# Fitting an antibody to the helical face of LldR

The surface this antibody covers is mostly helix, with loops along its edges. It offers a small hydrophobic patch of tryptophan, proline and methionine, alongside a mixture of acidic and basic side chains. It belongs to LldR, a DNA-binding transcriptional repressor from Hyphomicrobiales.

The target sequence, which may be a single domain of the protein: MLIEGEMAYLAAERWAPDDMARLETALANMSREEDELGTVDEDLAFRAAIVAASHNKMGIAVYASKMPSIRIGMNMQRGVYKLLPKSRKPQGLKEHRAILDLIRDRKAAEVRDAIYNHISYFHSDLRRYG

The starting antibody Fv, with its heavy and light chains: VH: EVQLVESGGGLVQPGGSLRLSCAASGYRIRNVQSHWVRQAPGKGLEWVGMIEPFEGTTRFNPNFKDRFTISADTSKNTAYLQMNSLRAEDTAVYYCATAFPSSRLFKYWGQGTLVTVSS VL: DIQMTQSPSSLSASVGDRVTITCKSSQSLYSSSSRLNYLAWYQQKPGKAPKLLIYWASYLQSGVPSRFSGSGSGTDFTLTISSLQPEDFATYYCQQGQDTPWTFGQGTKVEIK

Predicted complex (target, then binder):
Amino acid sequence: MLIEGEMAYLAAERWAPDDMARLETALANMSREEDELGTVDEDLAFRAAIVAASHNKMGIAVYASKMPSIRIGMNMQRGVYKLLPKSRKPQGLKEHRAILDLIRDRKAAEVRDAIYNHISYFHSDLRRYG
Amino acid sequence: EVQLVESGGGLVQPGGSLRLSCAASGYRIRNVQSHWVRQAPGKGLEWVGMIEPFEGTTRFNPNFKDRFTISADTSKNTAYLQMNSLRAEDTAVYYCATAFPSSRLFKYWGQGTLVTVSS
Amino acid sequence: DIQMTQSPSSLSASVGDRVTITCKSSQSLYSSSSRLNYLAWYQQKPGKAPKLLIYWASYLQSGVPSRFSGSGSGTDFTLTISSLQPEDFATYYCQQGQDTPWTFGQGTKVEIK
């Protein structure tokens, strides 16, 4: 989803300490071990924390209105993930940590690209296998 | 609720070894850094070292690197401090503490476990 | 290694006093990438673990009373207690997270006059 990339761009530019604390907490709360992915709800909490850190009211409202579609897409991606060979499986926690580090370091263009690649990788595999 | 519980402290003779445990609840140690900080009686705080289990990264205060090792068992959500070749000067309360990588500070602390090294 | 020097080593104060503790680092704690100063303040009471008060030099940890504040940048930092309360008699430590090994100041003991 392209809006998430733009919101991450703004988050890197605009985050305040409370936003970073929420991001770190969301990442620390990811509980699922066997796939190195958090649950759908935990992943959504991390993504929502990025969007909130953008401090863009329009972007936050649009993201909230699309949440049901995003949840469906994430559930489908996790189904495809289970079909992939081990070498192709995403390292979700590693990818989320990389995104958080880019936001912390105010690397706005890089985090937008990383979000696009993270989401696009899953969507590309979904189209190929789904 | 976040909770850290150290255990394994006690009395040990010079030259001996001891393994401290830090059992965490309320978060996953795989996702953050686990640190050890000690405090000798009547003295200040001294950083011992840390592990970040996801990356497998460890870092040590140079004063301890050759005698102490830090490990983690993510399945038990527990970090460990292995102390070898103990000396009287290692007598201290040993705390485990949690750092989020971006914050570079100790948000959560255990209660501490006393290690006494004496003949 | 970054050395951390606190002043004073101890002080005596009465309830209601304004208390100021300083911390000086041997190297800058400012990061140009994050635009943060990696300096924290902790309170420690006898027999207890340290408790985080201030993070990133000036940000108040959740649940910490507003009479505590932090200021400073680069190498010079200050913890202020605007009106000392009975529960504030403790030892205070600064800590840098700029580079490993992370280091602490030697502590400042705040005692009842």
């Amino acid at each position: 989803m392209l809006i998430e990339g733009e919101m991450a761009y703004l988050a890197a530019e605009r985050w305040a300490p409370d936003d970073m604390a929420r991001l770190e907490t969301a990442l620390a709360n990811m509980s699922r071990e066997e796939d190195e992915l958090g649950t759908v709800d935990e992943d959504l909490a991390f993504r929502a924390a990025i969007v909130a850190a953008s401090h863009n009211k329009m972007g936050i409202a649009v993201y909230a209105s699309k949440m049901p579609s995003i949840r469906i897409g994430m559930n489908m991606q996790r189904g495809v993930y289970k079909l992939l060979p081990k070498s192709r499986k995403p390292q979700g926690l590693k990818e989320h940590r990389a995104i958080l580090d880019l936001i912390r370091d105010r690397k706005a263009a890089e985090v937008r690209d990383a979000i696009y690649n993270h989401i696009s990788y899953f969507h590309s595999d979904l189209r190929r296998y789904g | 609720e976040v909770q850290l519980v150290e255990s394994g402290g006690g009395l040990v003779q010079p030259g001996g070894s001891l393994r401290l445990s830090c059992a965490a609840s309320g978060y996953r140690i795989r996702n953050v850094q686990s640190h050890w900080v000690r405090q000798a009686p009547g003295k200040g705080l001294e950083w011992v070292g840390m592990i970040e289990p996801f990356e497998g990264t460890t870092r040590f205060n140079p004063n301890f690197k050759d005698r102490f090792t830090i490990s983690a068992d993510t399945s038990k959500n527990t970090a460990y401090l292995q102390m070898n070749s103990l000396r009287a000067e290692d007598t201290a309360v040993y705390y485990c503490a949690t750092a989020f990588p971006s914050s570079r500070l100790f948000k959560y602390w255990g209660q501490g476990t006393l290690v006494t090294v004496s003949s | 290694d970054i050395q951390m020097t606190q002043s004073p080593s101890s002080l005596s104060a009465s309830v209601g006093d304004r208390v100021t503790i300083t911390c000086k680092s041997s190297q800058s704690l400012y990061s140009s990438s994050s635009r943060l100063n990696y300096l924290a303040w902790y309170q420690q009471k006898p027999g207890k673990a340290p408790k985080l008060l201030i993070y990133w030099a000036s940000y108040l940890q959740s649940g910490v009373p507003s009479r505590f504040s932090g200021s400073g940048s680069g190498t010079d930092f200050t913890l202020t207690i605007s009106s000392l309360q009975p529960e504030d008699f403790a030892t205070y430590y600064c800590q840098q997270g700029q580079d490993t090994p992370w280091t602490f100041g030697q502590g400042t003991k705040v005692e009842i006059k």

All the structures and binding effects here come from computation, and none has been measured. Residues are numbered sequentially along each chain, without a standard antibody scheme.

In the starting model, light W56 rests against target W15, P17 and M20. Heavy F100 and S102, in CDR-H3, meet target E24. Heavy N31 hydrogen-bonds to the backbone of target A28 and M30, while heavy E52 forms a salt bridge with target R97. This design is the current lead until a candidate beats it.

## 1. Light Y55D

Should light Y55D go into the affinity-maturation round?

Result: It is optional, since predicted binding is about the same.

This framework tyrosine lies against target P17. Aspartate makes no lasting contact, and heavy F100 also loses touch with target A28. Neither contact seems essential here, and the current lead stays.

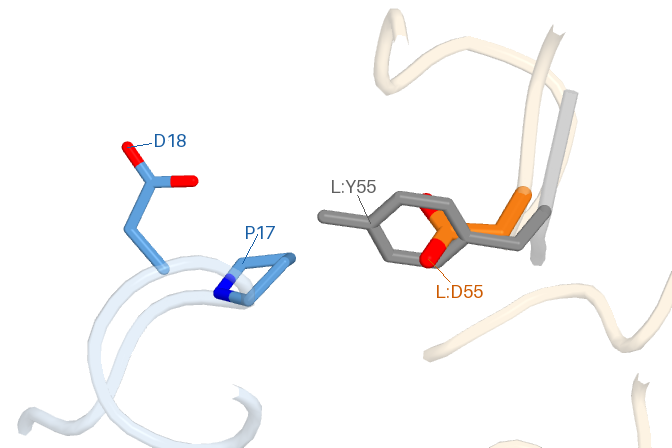
Light Y55D beside target P17 and D18, with the old side chain in gray, the new one in orange and target residues in blue. The close-ups each come from a single predicted structure, whose polar contacts are dashed; some don't hold up in repeat predictions, and the text doesn't count them.

## 2. Heavy R28K

Is there any binding benefit from heavy R28K?

Result: The prediction shows little benefit or harm.

In CDR-H1, the arginine only grazes target A28 and M30. Lysine keeps the positive charge, and its backbone hydrogen-bonds to that of target A28. The new bond brings no clear advantage, so arginine stays.

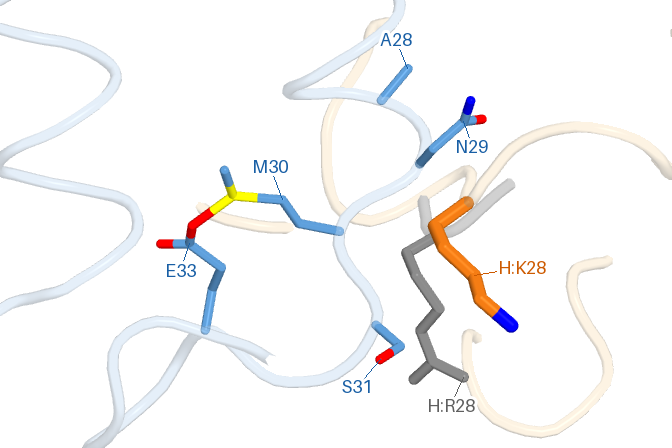
Heavy R28K near target A28, N29, M30, S31 and E33.

## 3. Heavy F54S and P101E

Do heavy F54S and P101E together strengthen binding to LldR?

Result: No, binding is predicted to weaken.

Heavy F54, in CDR-H2, leans on target L93 and K94, while heavy P101, in CDR-H3, brushes target E24 and R97. The candidate cannot be placed reliably on the target, so its contacts are unknown and neither mutation can be blamed alone. The pair is set aside.

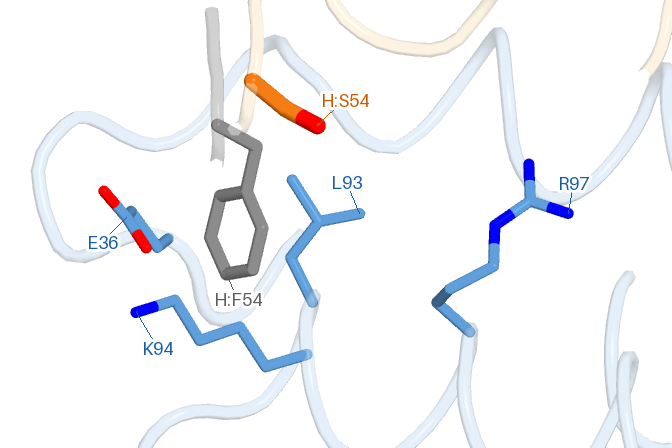
Heavy F54S with target E36, L93, K94 and R97.

## 4. Heavy Y27F and light R35Y

Should heavy Y27F and light R35Y be taken forward?

Result: No, together they undermine modelled binding.

Heavy Y27, in CDR-H1, just reaches target A28. Light R35, in CDR-L1, lies against target R106 despite their shared positive charge. Removing that repulsion sounds helpful, but the pair yields no dependable bound structure, which leaves the loss unexplained.

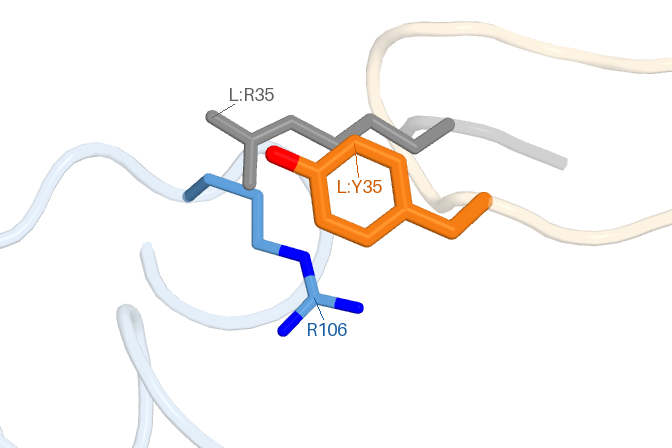
Light R35Y next to target R106.

## 5. Heavy R30S

Does heavy R30S bring any binding benefit?

Result: No benefit and no real harm are predicted.

This CDR-H1 arginine skims target R32, E33, E36, L93 and R97. The small, neutral serine sits against target R32. The trade appears even, and the current lead keeps its arginine.

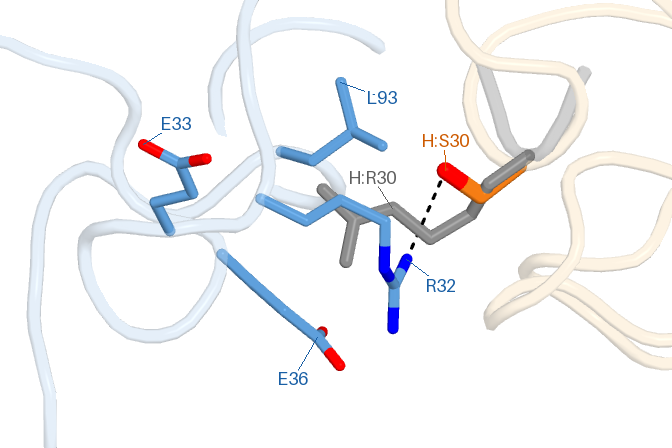
Heavy R30S among target R32, E33, E36 and L93.

## 6. Light Y59V

Does light Y59V strengthen the antibody's hold?

Result: Yes, predicted binding is stronger.

Both tyrosine and valine at this CDR-L2 position touch target P17. A compact hydrophobic side chain may sit comfortably on the proline ring, though the unchanged contact does not explain the gain. This candidate becomes the current lead.

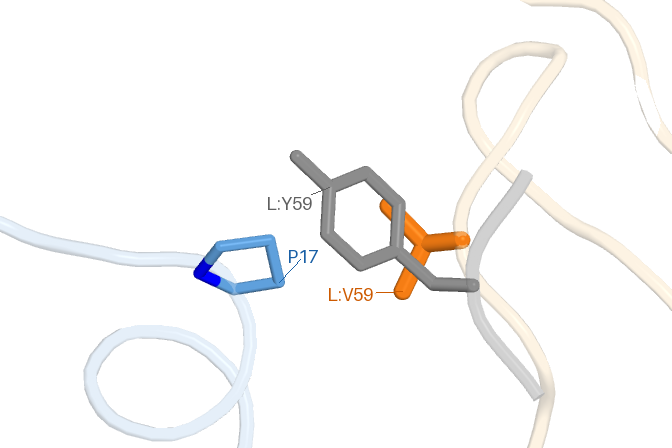
Light Y59V beside target P17.

## 7. Heavy S103K

Does heavy S103K belong in the affinity-maturation round?

Result: No, it is predicted to undermine binding severely.

In the current lead, this CDR-H3 serine hydrogen-bonds to target E24 through both its backbone and its hydroxyl. Lysine might seem a natural partner for glutamate, yet the candidate has no convincing placement. The site probably depends on a short side chain with the right geometry, so serine stays.

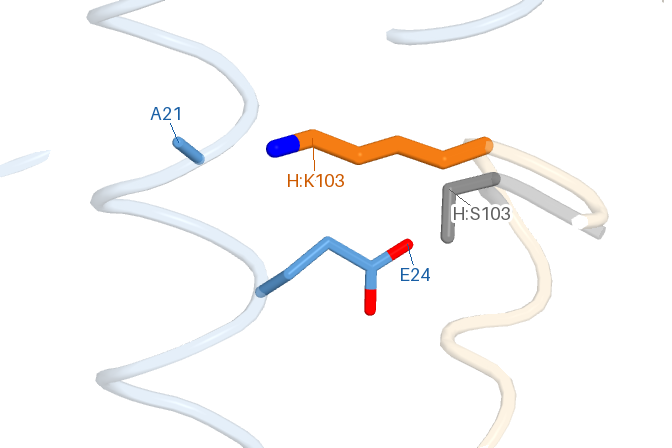
Heavy S103K with target A21 and E24.

## 8. Heavy P101E and S102T

Is anything gained from heavy P101E with S102T?

Result: Yes, there is a predicted binding benefit.

Heavy P101 only grazes target R97 and R104, whereas glutamate makes a backbone hydrogen bond to target R104. At heavy 102, threonine keeps serine's hydrogen bond to target E24, but its packing shifts from target E24 and R104 to L100.

Removing proline may free the loop's backbone, and threonine's extra methyl group plausibly suits a leucine. The credit cannot be divided, and both mutations enter the current lead.

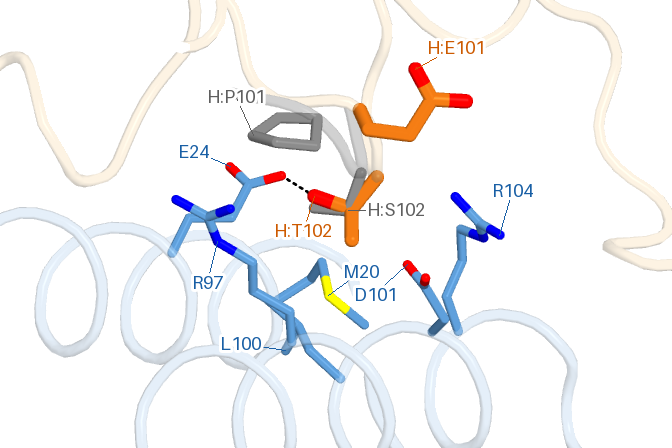
Heavy P101E and S102T with target M20, E24, R97, L100, D101 and R104.

## 9. Light S34H

Does light S34H make binding tighter?

Result: No, computed binding is far weaker.

This CDR-L1 serine tucks against target R104. A histidine ring may be too bulky for the space, although there is no trustworthy model of the complex to confirm it. Serine is retained.

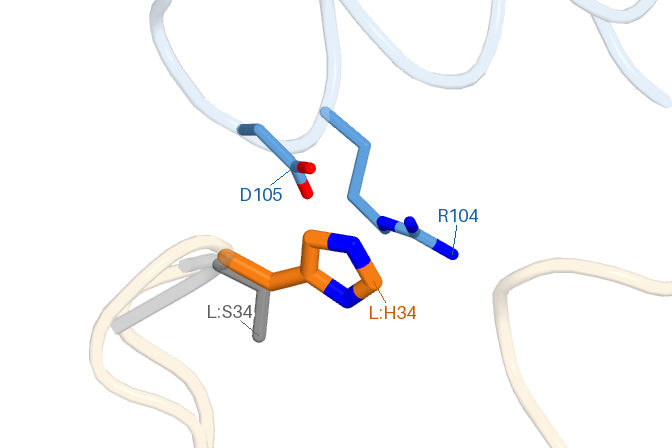
Light S34H, laid onto the earlier design's pose, near target R104 and D105.

## 10. Heavy E101M

Should heavy E101M be carried forward?

Result: No, it is expected to weaken binding.

The backbone hydrogen bond to target R104 disappears, and methionine makes only glancing contact with target E24 and R104. Heavy T102 gains contact with target M20 and a backbone hydrogen bond to target E24, apparently without making up the loss. Glutamate, whose charge may help settle the loop near the target arginine, stays.

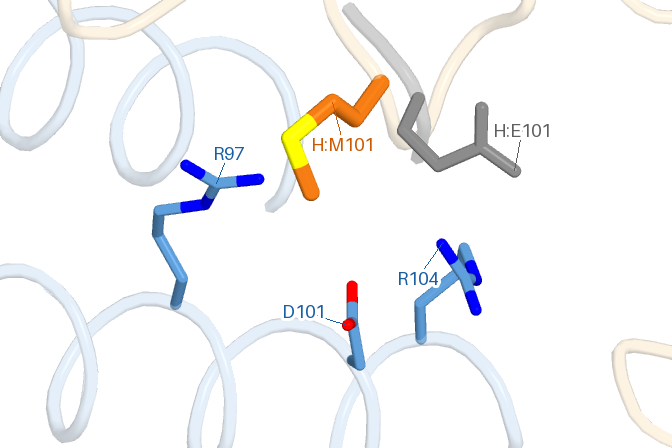
Heavy E101M near target R97, D101 and R104.

## 11. Light S34R

Is there any benefit from light S34R?

Result: None. It is a major liability for predicted binding.

Arginine would put a long, positive side chain where serine meets target R104, and no reliable bound arrangement emerges. Repulsion may contribute, but histidine also fares badly, so crowding is the simpler shared explanation. The current lead is unchanged.

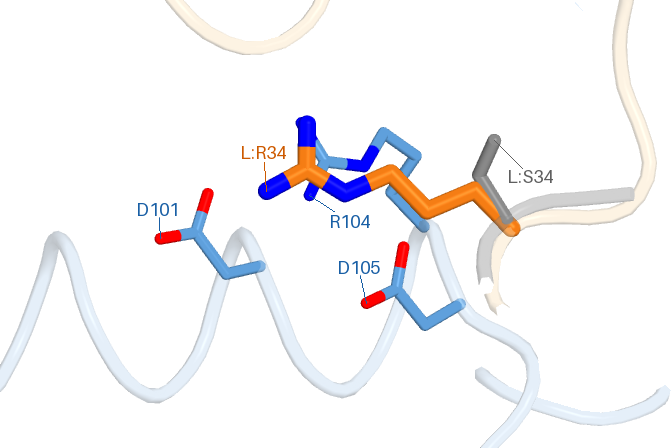
Light S34R, laid onto the earlier design's pose, with target D101, R104 and D105.

## 12. Heavy E52P and F100Y with light S33I

Do heavy E52P, heavy F100Y and light S33I strengthen binding?

Result: No, modelled binding gets much weaker.

In the current lead, heavy E52 pairs with target R97, heavy F100 covers target E24 and A28, and light S33 brushes target D105. Proline cannot form the salt bridge and may distort CDR-H2. It is only a suspect, because the mutations arrive together and their new contacts are uncertain. None is kept.

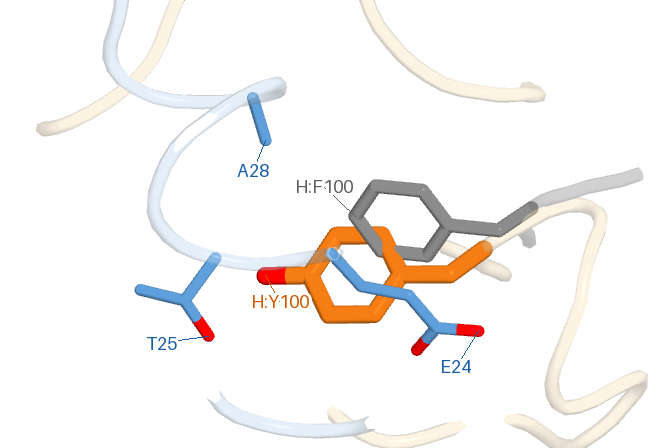
Heavy F100Y with target E24, T25 and A28.

## 13. Heavy E52D

Should heavy E52D go into the affinity-maturation round?

Result: Yes, it boosts binding in the model.

Aspartate preserves the salt bridge to target R97 with a side chain one carbon shorter. It may hold the charge in place with less flexibility, though the contact alone does not show why it does better. The mutation joins the current lead.

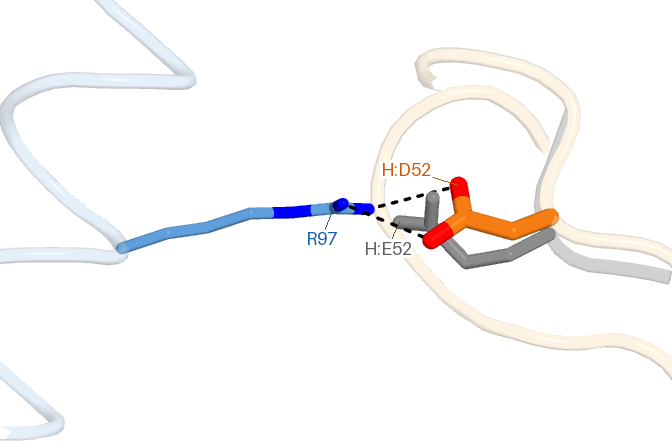
Heavy E52D facing target R97.

## 14. Heavy F54G and K107R with light V59Y

Is there any binding benefit from heavy F54G, heavy K107R and light V59Y?

Result: Yes, the combination brings a predicted benefit.

Heavy K107, in CDR-H3, has no stable target contact, whereas arginine forms a salt bridge with target E24. Glycine at heavy 54 gives up packing against target Q91, L93, K94 and R97, leaving a faint touch on L93. Light 59 returns to tyrosine, still against target P17.

Elsewhere, heavy N31 gains contact with target L27 and a hydrogen bond to target R32, and light Y55 regains target P17. Heavy R30 loses its like-charge encounter with target R32, and heavy E55 loses a salt bridge to target R97. The interface seems to resettle, so no single mutation earns the credit. All three are kept.

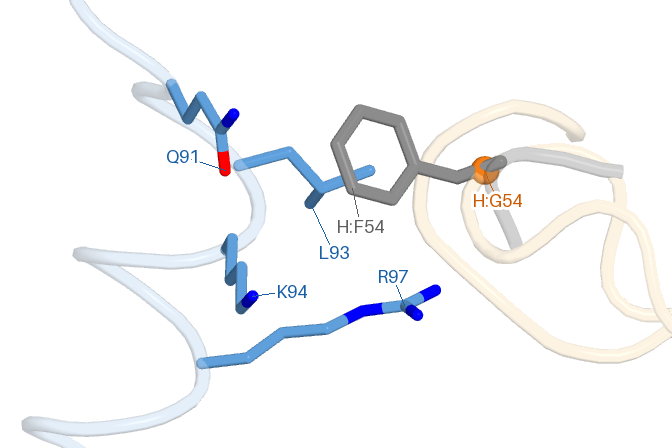
Heavy F54G with target Q91, L93, K94 and R97.

## The final design

Candidate 14 is the best overall, with far better predicted binding than the start and a confidently modelled interface. It carries heavy E52D, F54G, P101E, S102T and K107R, and its light chain matches the original.

Its sequences: VH: EVQLVESGGGLVQPGGSLRLSCAASGYRIRNVQSHWVRQAPGKGLEWVGMIDPGEGTTRFNPNFKDRFTISADTSKNTAYLQMNSLRAEDTAVYYCATAFETSRLFRYWGQGTLVTVSS VL: DIQMTQSPSSLSASVGDRVTITCKSSQSLYSSSSRLNYLAWYQQKPGKAPKLLIYWASYLQSGVPSRFSGSGSGTDFTLTISSLQPEDFATYYCQQGQDTPWTFGQGTKVEIK

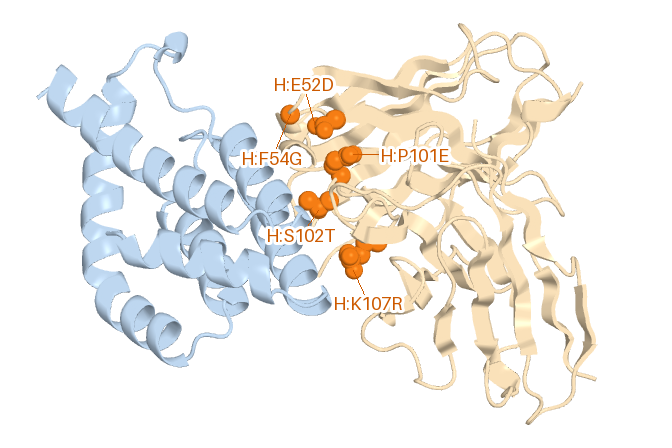
The whole final complex, with the target in pale blue, the antibody in pale orange and side chains that differ from the start as orange spheres.

## What this surface wants from a binder

The predictions favor a polar network around target E24, with small hydroxyl side chains at heavy 102 and 103. In the best design, heavy R107 adds a salt bridge and heavy F100 packs alongside. Target R97 is best served by a short acid at heavy 52, and glutamate is preferred to methionine at heavy 101, near target R104.

Heavy N31 supplies hydrogen bonds to the target backbone, and the aromatic light W56 covers target W15, P17 and M20, though neither is tested by mutation. Target P17 accepts valine or tyrosine at light 59, with valine ahead when compared alone. A large ring at heavy 54 appears dispensable, at least in the final combination.

The predictions argue against lysine at heavy 103 and bulky residues at light 34, and they suggest caution about removing the acid at heavy 52. On this surface, an opposite charge seems to help only where the side chain also fits.